Target, a Cro/Cl family transcriptional regulator: MSTPEKAFAKAVKLAGSKSALAKKLEITPWALSKWNPERIPDDRCLAIEDLTNGEVKAEELRPDINWIYVRAMKNSSSQVI

Starting nanobody, numbered sequentially along the chain: QVQLVESGGGLVQAGGSLRLSCAASGSISSRNRKGWYRQAPGKERELVAAIISDGSTKYADSVKGRFTISRDNAKNTVYLQMNSLKPEDTAVYYCNFRIWRPVGGGLVLNNYWGKGTPVTVSS

All structures and binding changes below came from computational modelling of the interface, not from measurement.

## Mutant 1

P102→L/L107→Y altered CDR3 of the starting design, the first reference. P102 had no steady contact, and L107 made a backbone hydrogen bond to target D43. The change was predicted to hurt binding severely. No reliable pose emerged, leaving the cause unclear.

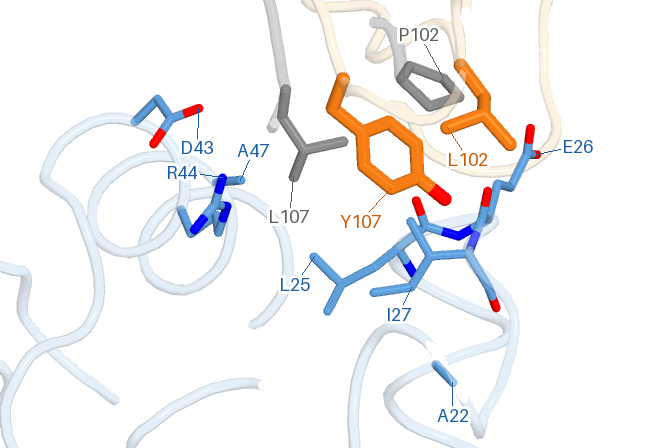
P102→L/L107→Y overlaid on the reference pose near target L25, E26 and D43, with old side chains gray, new ones orange and target residues blue. Here and below, any dashes link polar atoms that lie close in one sampled model; the discussion ignores those that don't recur across predictions.

## Mutant 2

A50→P/N111→D replaced a CDR2 residue grazing target N53 and a CDR3 residue grazing target Q79. The mutant was expected to roughly equal the reference and was not kept. P50 packed against N53, and D111 brushed target S78. Binder K58 gained contacts with target N53 and E55, perhaps offsetting binder R33's lost hydrogen bond to N53.

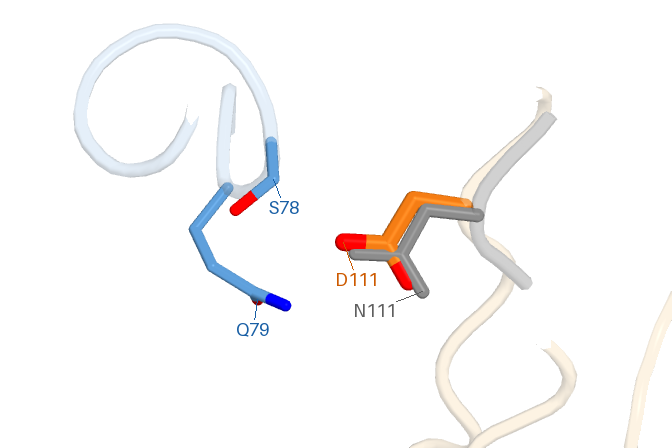
N111→D beside target S78 and Q79.

## Mutant 3

N111→D alone placed a negative charge where the binder skimmed target Q79. The model expected binding to fall sharply and found no dependable pose. So marginal a contact did not explain this, but comparison with mutant 2 suggested that P50 had compensated.

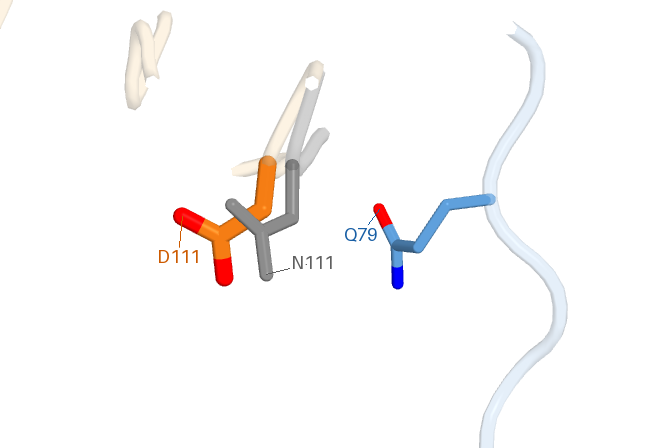
N111→D overlaid on the reference pose near target Q79.

## Mutant 4

R31→P/R98→Y replaced two arginines. R31 in CDR1 contacted target L25 and formed a salt bridge with target E26, while R98 in CDR3 paired with target D50. The binder was predicted to hold on far more loosely, with no convincing pose. Lost charge pairing or proline's backbone constraint could have been responsible.

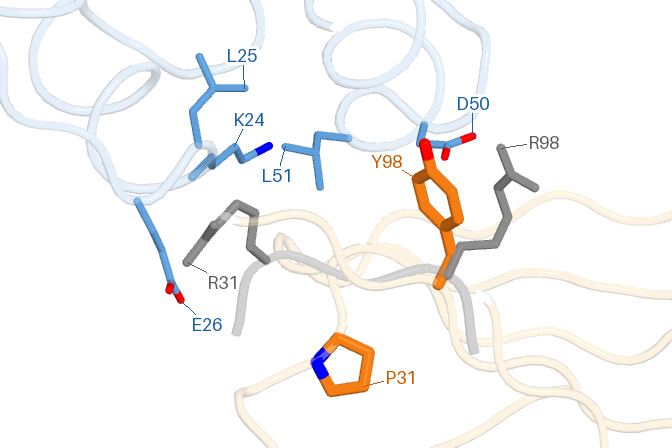
R31→P/R98→Y overlaid on the reference pose near target L25, E26 and D50.

## Mutant 5

A50→P/G106→R changed the alanine near target N53 and a CDR3 glycine that brushed target D43 and R44. The predicted effect was stronger binding, and this mutant became the reference. R106 formed salt bridges with target D42 and D43, despite lying near the positive target K74. P50 packed on N53, and binder K58 gained contacts with N53 and target E55. Charge complementarity plausibly helped, although neither mutation was tested alone.

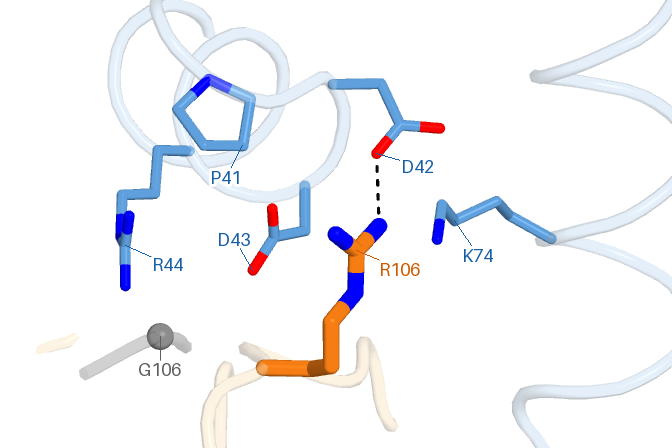
G106→R beside target D42, D43 and K74.

## Mutant 6

S56→M/R98→Y replaced a CDR2 serine at the edge of target N53 and the arginine paired with target D50. The change was predicted to hurt binding badly, and no trustworthy pose was obtained. Mutant 4 shared R98→Y, which implicated the lost salt bridge without isolating it.

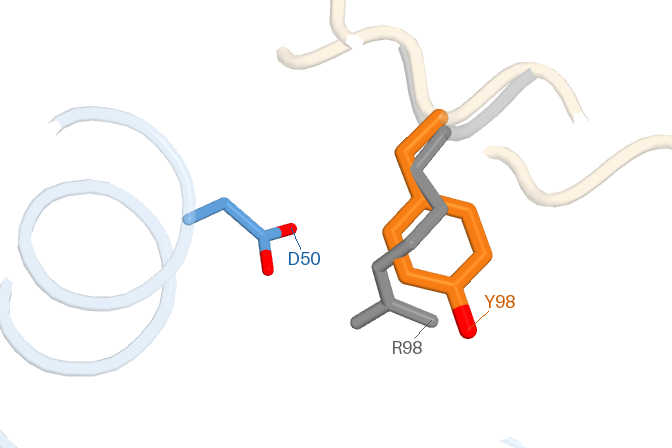
R98→Y overlaid on the reference pose near target D50.

## Mutant 7

L109→T/N111→L changed peripheral CDR3 residues, with L109 lightly touching target D50 and S78, and N111 skimming S78 and Q79. The mutant was expected to fall far short of the reference and lacked a reliable pose. These faint contacts offered no explanation, though the loop's shape may have been disturbed.

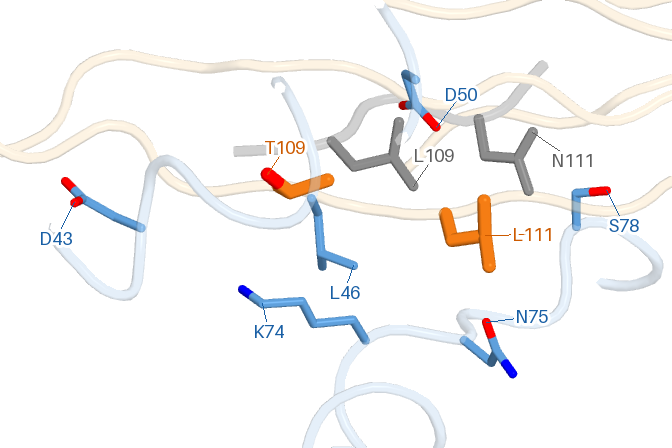
L109→T/N111→L near target D50 and S78.

## Mutant 8

R31→Q/Y112→L replaced the arginine engaging target L25 and E26 and a CDR3 tyrosine grazing target Q79. The model expected binding to fall. Q31 packed on target K24 instead, L112 had no steady contact, and binder S30 lost its backbone hydrogen bond to E26. Glutamine apparently supplied nothing to replace arginine's hold on L25 and E26.

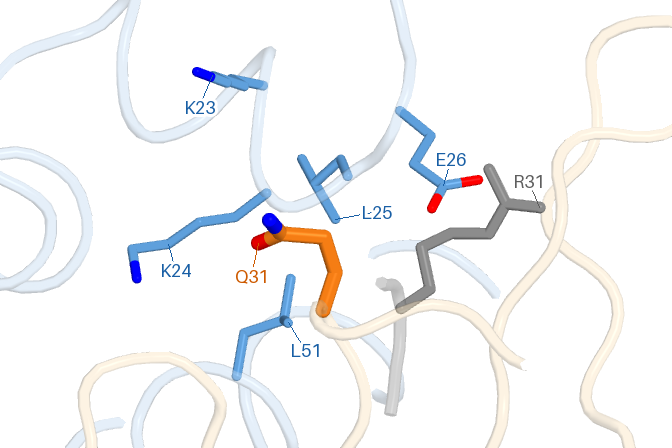
R31→Q beside target K24, L25 and E26.

## Mutant 9

S30→W/L107→Y changed a CDR1 serine hydrogen-bonded to target E26 and the leucine lying against target D43. The modelled binder held on much more loosely. Y107 kept the backbone bond to D43, hydrogen-bonded to the target L25 backbone and packed on L25, D43 and R44. However, W30 made no steady contact and binder R31 lost L25, suggesting that the bulky tryptophan had unsettled CDR1.

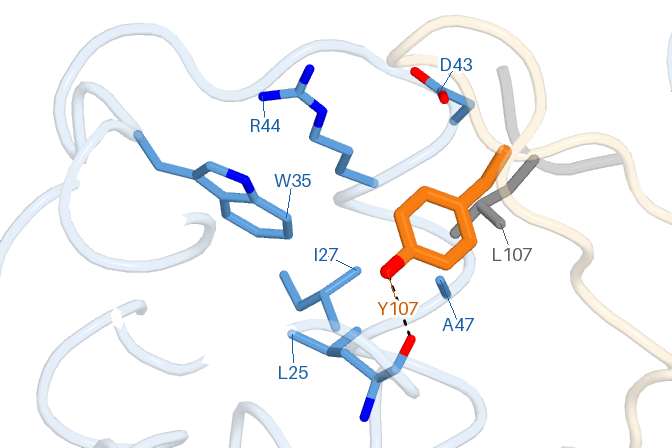
L107→Y beside target L25, D43 and R44.

## Mutant 10

I52→Y/T57→H altered CDR2, where I52 packed on target N53 and T57 only grazed it. The predicted effect was much weaker binding. Y52 packed on target L51 instead, and H57 had no steady partner. Binder S30, R31 and R33 each lost a contact, as though the larger rings had shifted neighbouring CDR1.

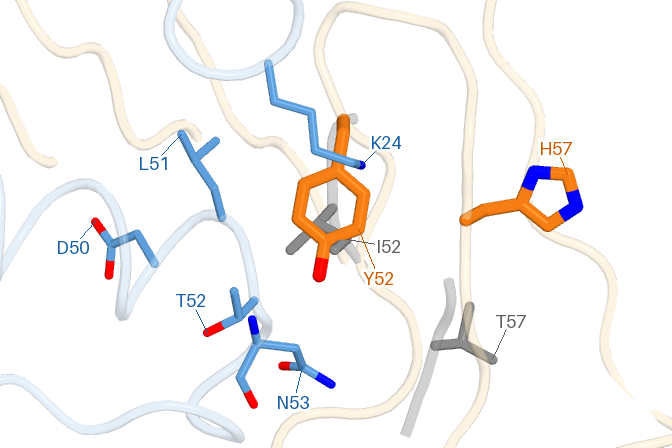
I52→Y/T57→H beside target L51 and N53.

## Mutant 11

R31→L/L107→Y replaced the arginine contacting target L25 and E26 and the leucine against target D43. The change was predicted to help binding and became the reference. L31 gave up the salt bridge but packed on target L25, E26 and L51. Y107 retained the backbone bond to D43, hydrogen-bonded to the L25 backbone and packed on target L25, W35, R44 and A47. Binder R33 also gained contacts with target N53. Hydrophobic packing around L25 probably outweighed the lost charge pair, though the credit could not be divided.

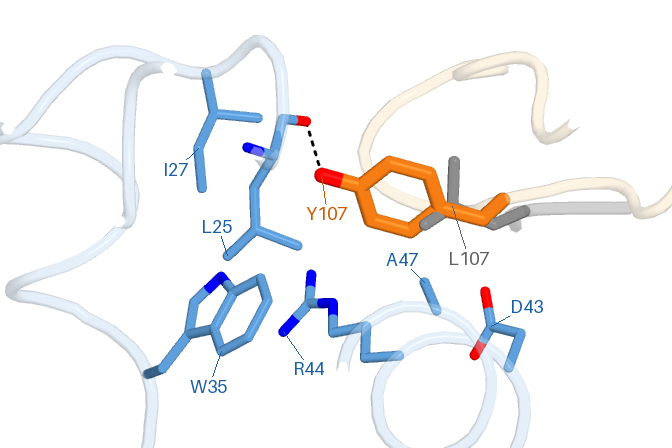
L107→Y beside target L25, W35, R44 and A47.

## Mutant 12

N111→D changed an asparagine now skimming target N75, S78 and Q79. The mutant was expected to fall short of the reference. D111 hydrogen-bonded to S78 and binder K58 regained packing on target N53, but binder R33 lost its packing and backbone-directed bond there. The gains apparently did not cover that loss.

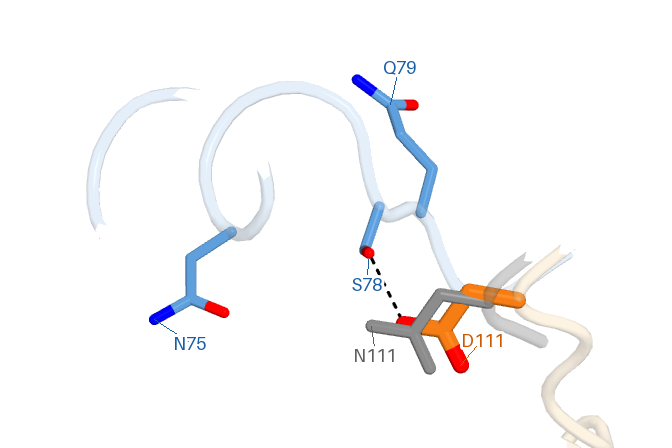
N111→D beside target N75, S78 and Q79.

## Mutant 13

P50→V/Y107→Q replaced the proline against target N53 and the tyrosine against target L25, W35, R44 and A47. The model expected binding to fall steeply. Q107 preserved the hydrogen bonds but no longer packed on L25 or W35, and V50 only brushed N53. Binder R33 lost its salt bridge to target D50 and contacts with N53. Loss of the aromatic surface, R33's lost contacts or both were plausible causes.

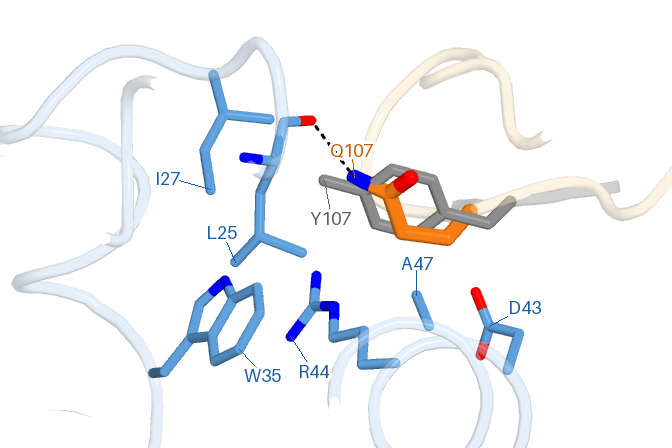
Y107→Q beside target L25, W35, D43 and R44.

## Mutant 14

S29→T added a methyl group to a CDR1 residue at the fringe of target E26. The binder was predicted to hold on about as tightly, and the reference stayed. T29 likewise only grazed E26, consistent with a peripheral position.

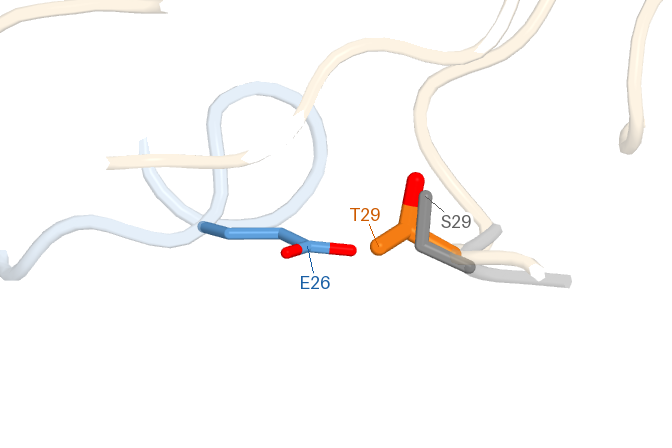
S29→T beside target E26.

## Mutant 15

P50→S/P102→A replaced prolines that packed on target N53 and brushed target E26, respectively. Predicted binding was neither stronger nor weaker, and neither mutation was kept. S50 hydrogen-bonded to N53, perhaps substituting for proline's packing, while A102 remained marginal. Binder L31 and Y107 lost packing on target L25 and W35, respectively, at no evident net cost.

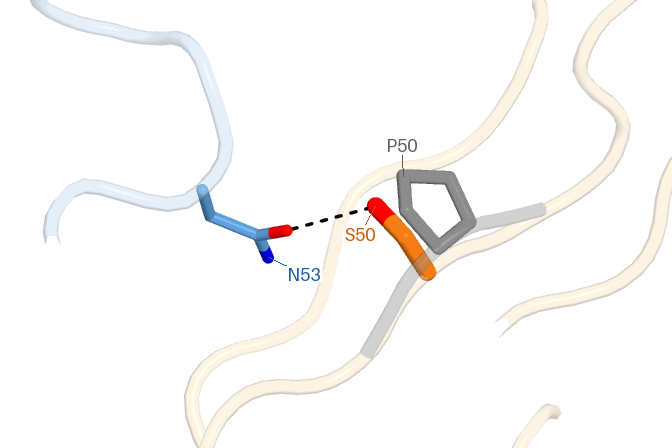
P50→S beside target N53.

## Mutant 16

P102→L changed the CDR3 proline that skimmed target E26. The mutation was predicted to help binding and was carried forward. L102 only grazed target E26 and I27. Binder Y107 traded packing on target W35 for D43, and binder G105 lost its backbone bond to target R44. The contacts did not clearly explain the gain, though removing proline may have let the loop settle. Both mutations of mutant 1 were now present, showing how much their effect depended on background.

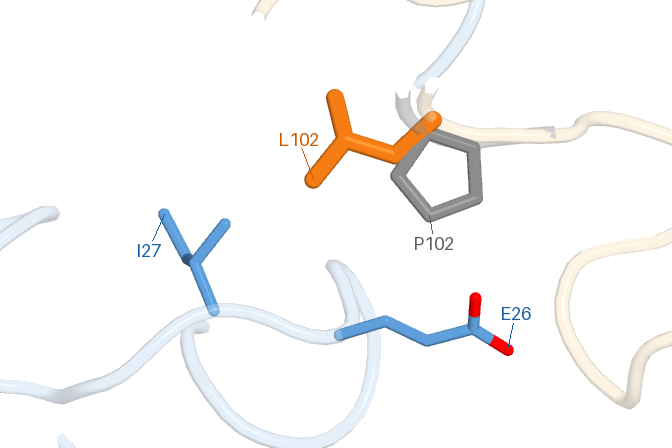
P102→L beside target E26 and I27.

## Mutant 17

S30→N/Y107→I replaced the serine bonded to target E26 and the tyrosine spanning target L25, D43, R44 and A47. The mutant was expected to fall far below the reference and had no credible pose. Isoleucine could not supply tyrosine's reach or hydroxyl, although N30 may also have contributed.

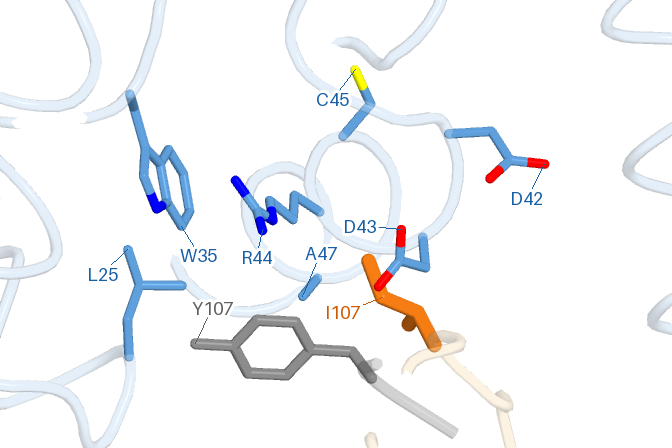
Y107→I overlaid on the reference pose near target L25, D43 and R44.

## Mutant 18

R33→S/W100→R changed the CDR1 arginine gripping target D50 and N53 and the CDR3 tryptophan that packed on target L46, A47 and D50 and hydrogen-bonded to D50. The model expected binding to drop sharply and gave no reliable pose. Removing a salt bridge while placing charge against a hydrophobic patch probably undermined the centre of the interface.

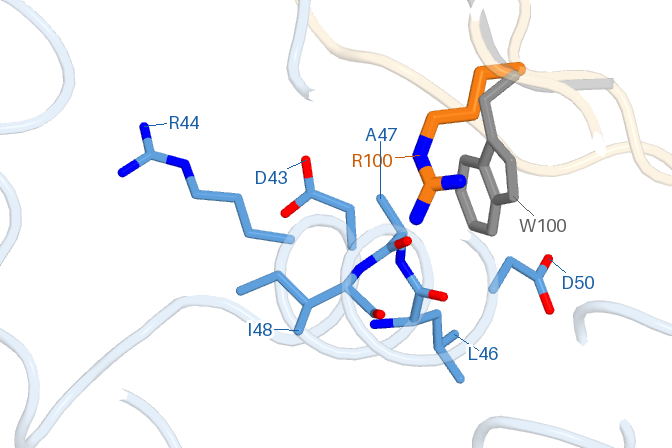
W100→R overlaid on the reference pose near target L46, A47 and D50.

## Mutant 19

Y107→E alone replaced the tyrosine contacting target L25, D43, R44 and A47. The binder was predicted to hold on far more loosely, without a dependable pose. Glutamate presumably sacrificed the ring's packing and brought negative charge close to D43.

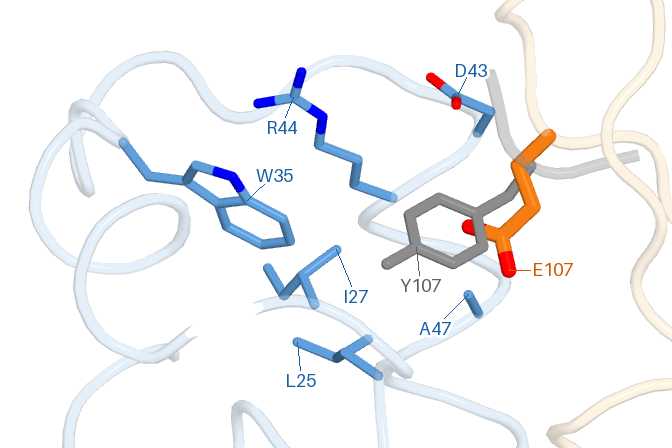
Y107→E overlaid on the reference pose near target L25, D43 and R44.

## Final design and target preferences

The best design was mutant 16, carrying R31→L/A50→P/P102→L/G106→R/L107→Y. Its interface was modelled with confidence, and it was predicted to bind far better than the start.

Final sequence: QVQLVESGGGLVQAGGSLRLSCAASGSISSLNRKGWYRQAPGKERELVAPIISDGSTKYADSVKGRFTISRDNAKNTVYLQMNSLKPEDTAVYYCNFRIWRLVGGRYVLNNYWGKGTPVTVSS

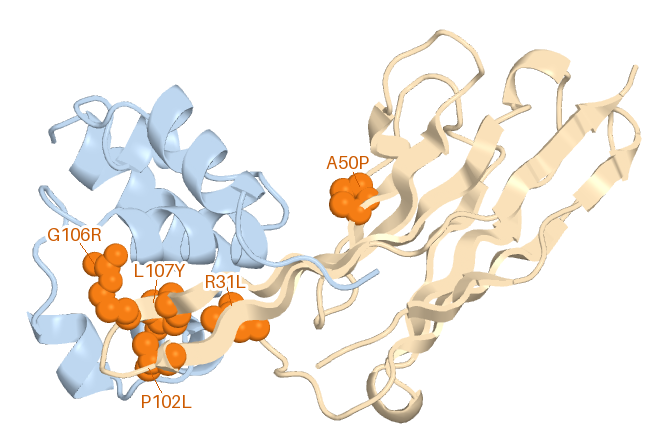
The final complex, with the target pale blue, the binder pale orange and side chains differing from the start as orange spheres.

The predictions favored positive binder side chains facing the target's acidic residues: R33 and R98 at D50, R106 at D42 and D43, and K58 at E55. Binder D54 supplied the reverse pairing with target K24.

They also favored hydrophobic cover, with binder W100 on target L46 and A47, and binder L31 on target L25 and L51. Alongside L31, tyrosine suited position 107, packing between target L25 and R44 while hydrogen-bonding to the L25 backbone. A small polar S30 served target E26, and binder P50 and I52 packed against target N53, with serine tolerated at 50. Leucine was preferred to proline at 102 once the other mutations were in place.

The predictions disfavored glutamate at binder position 107 and, on its own, aspartate at 111. Paired mutations gave less certain warnings against bulkier residues at 30, 52, 56 and 57, glutamine or isoleucine at 107, and replacement of R33, R98 or W100.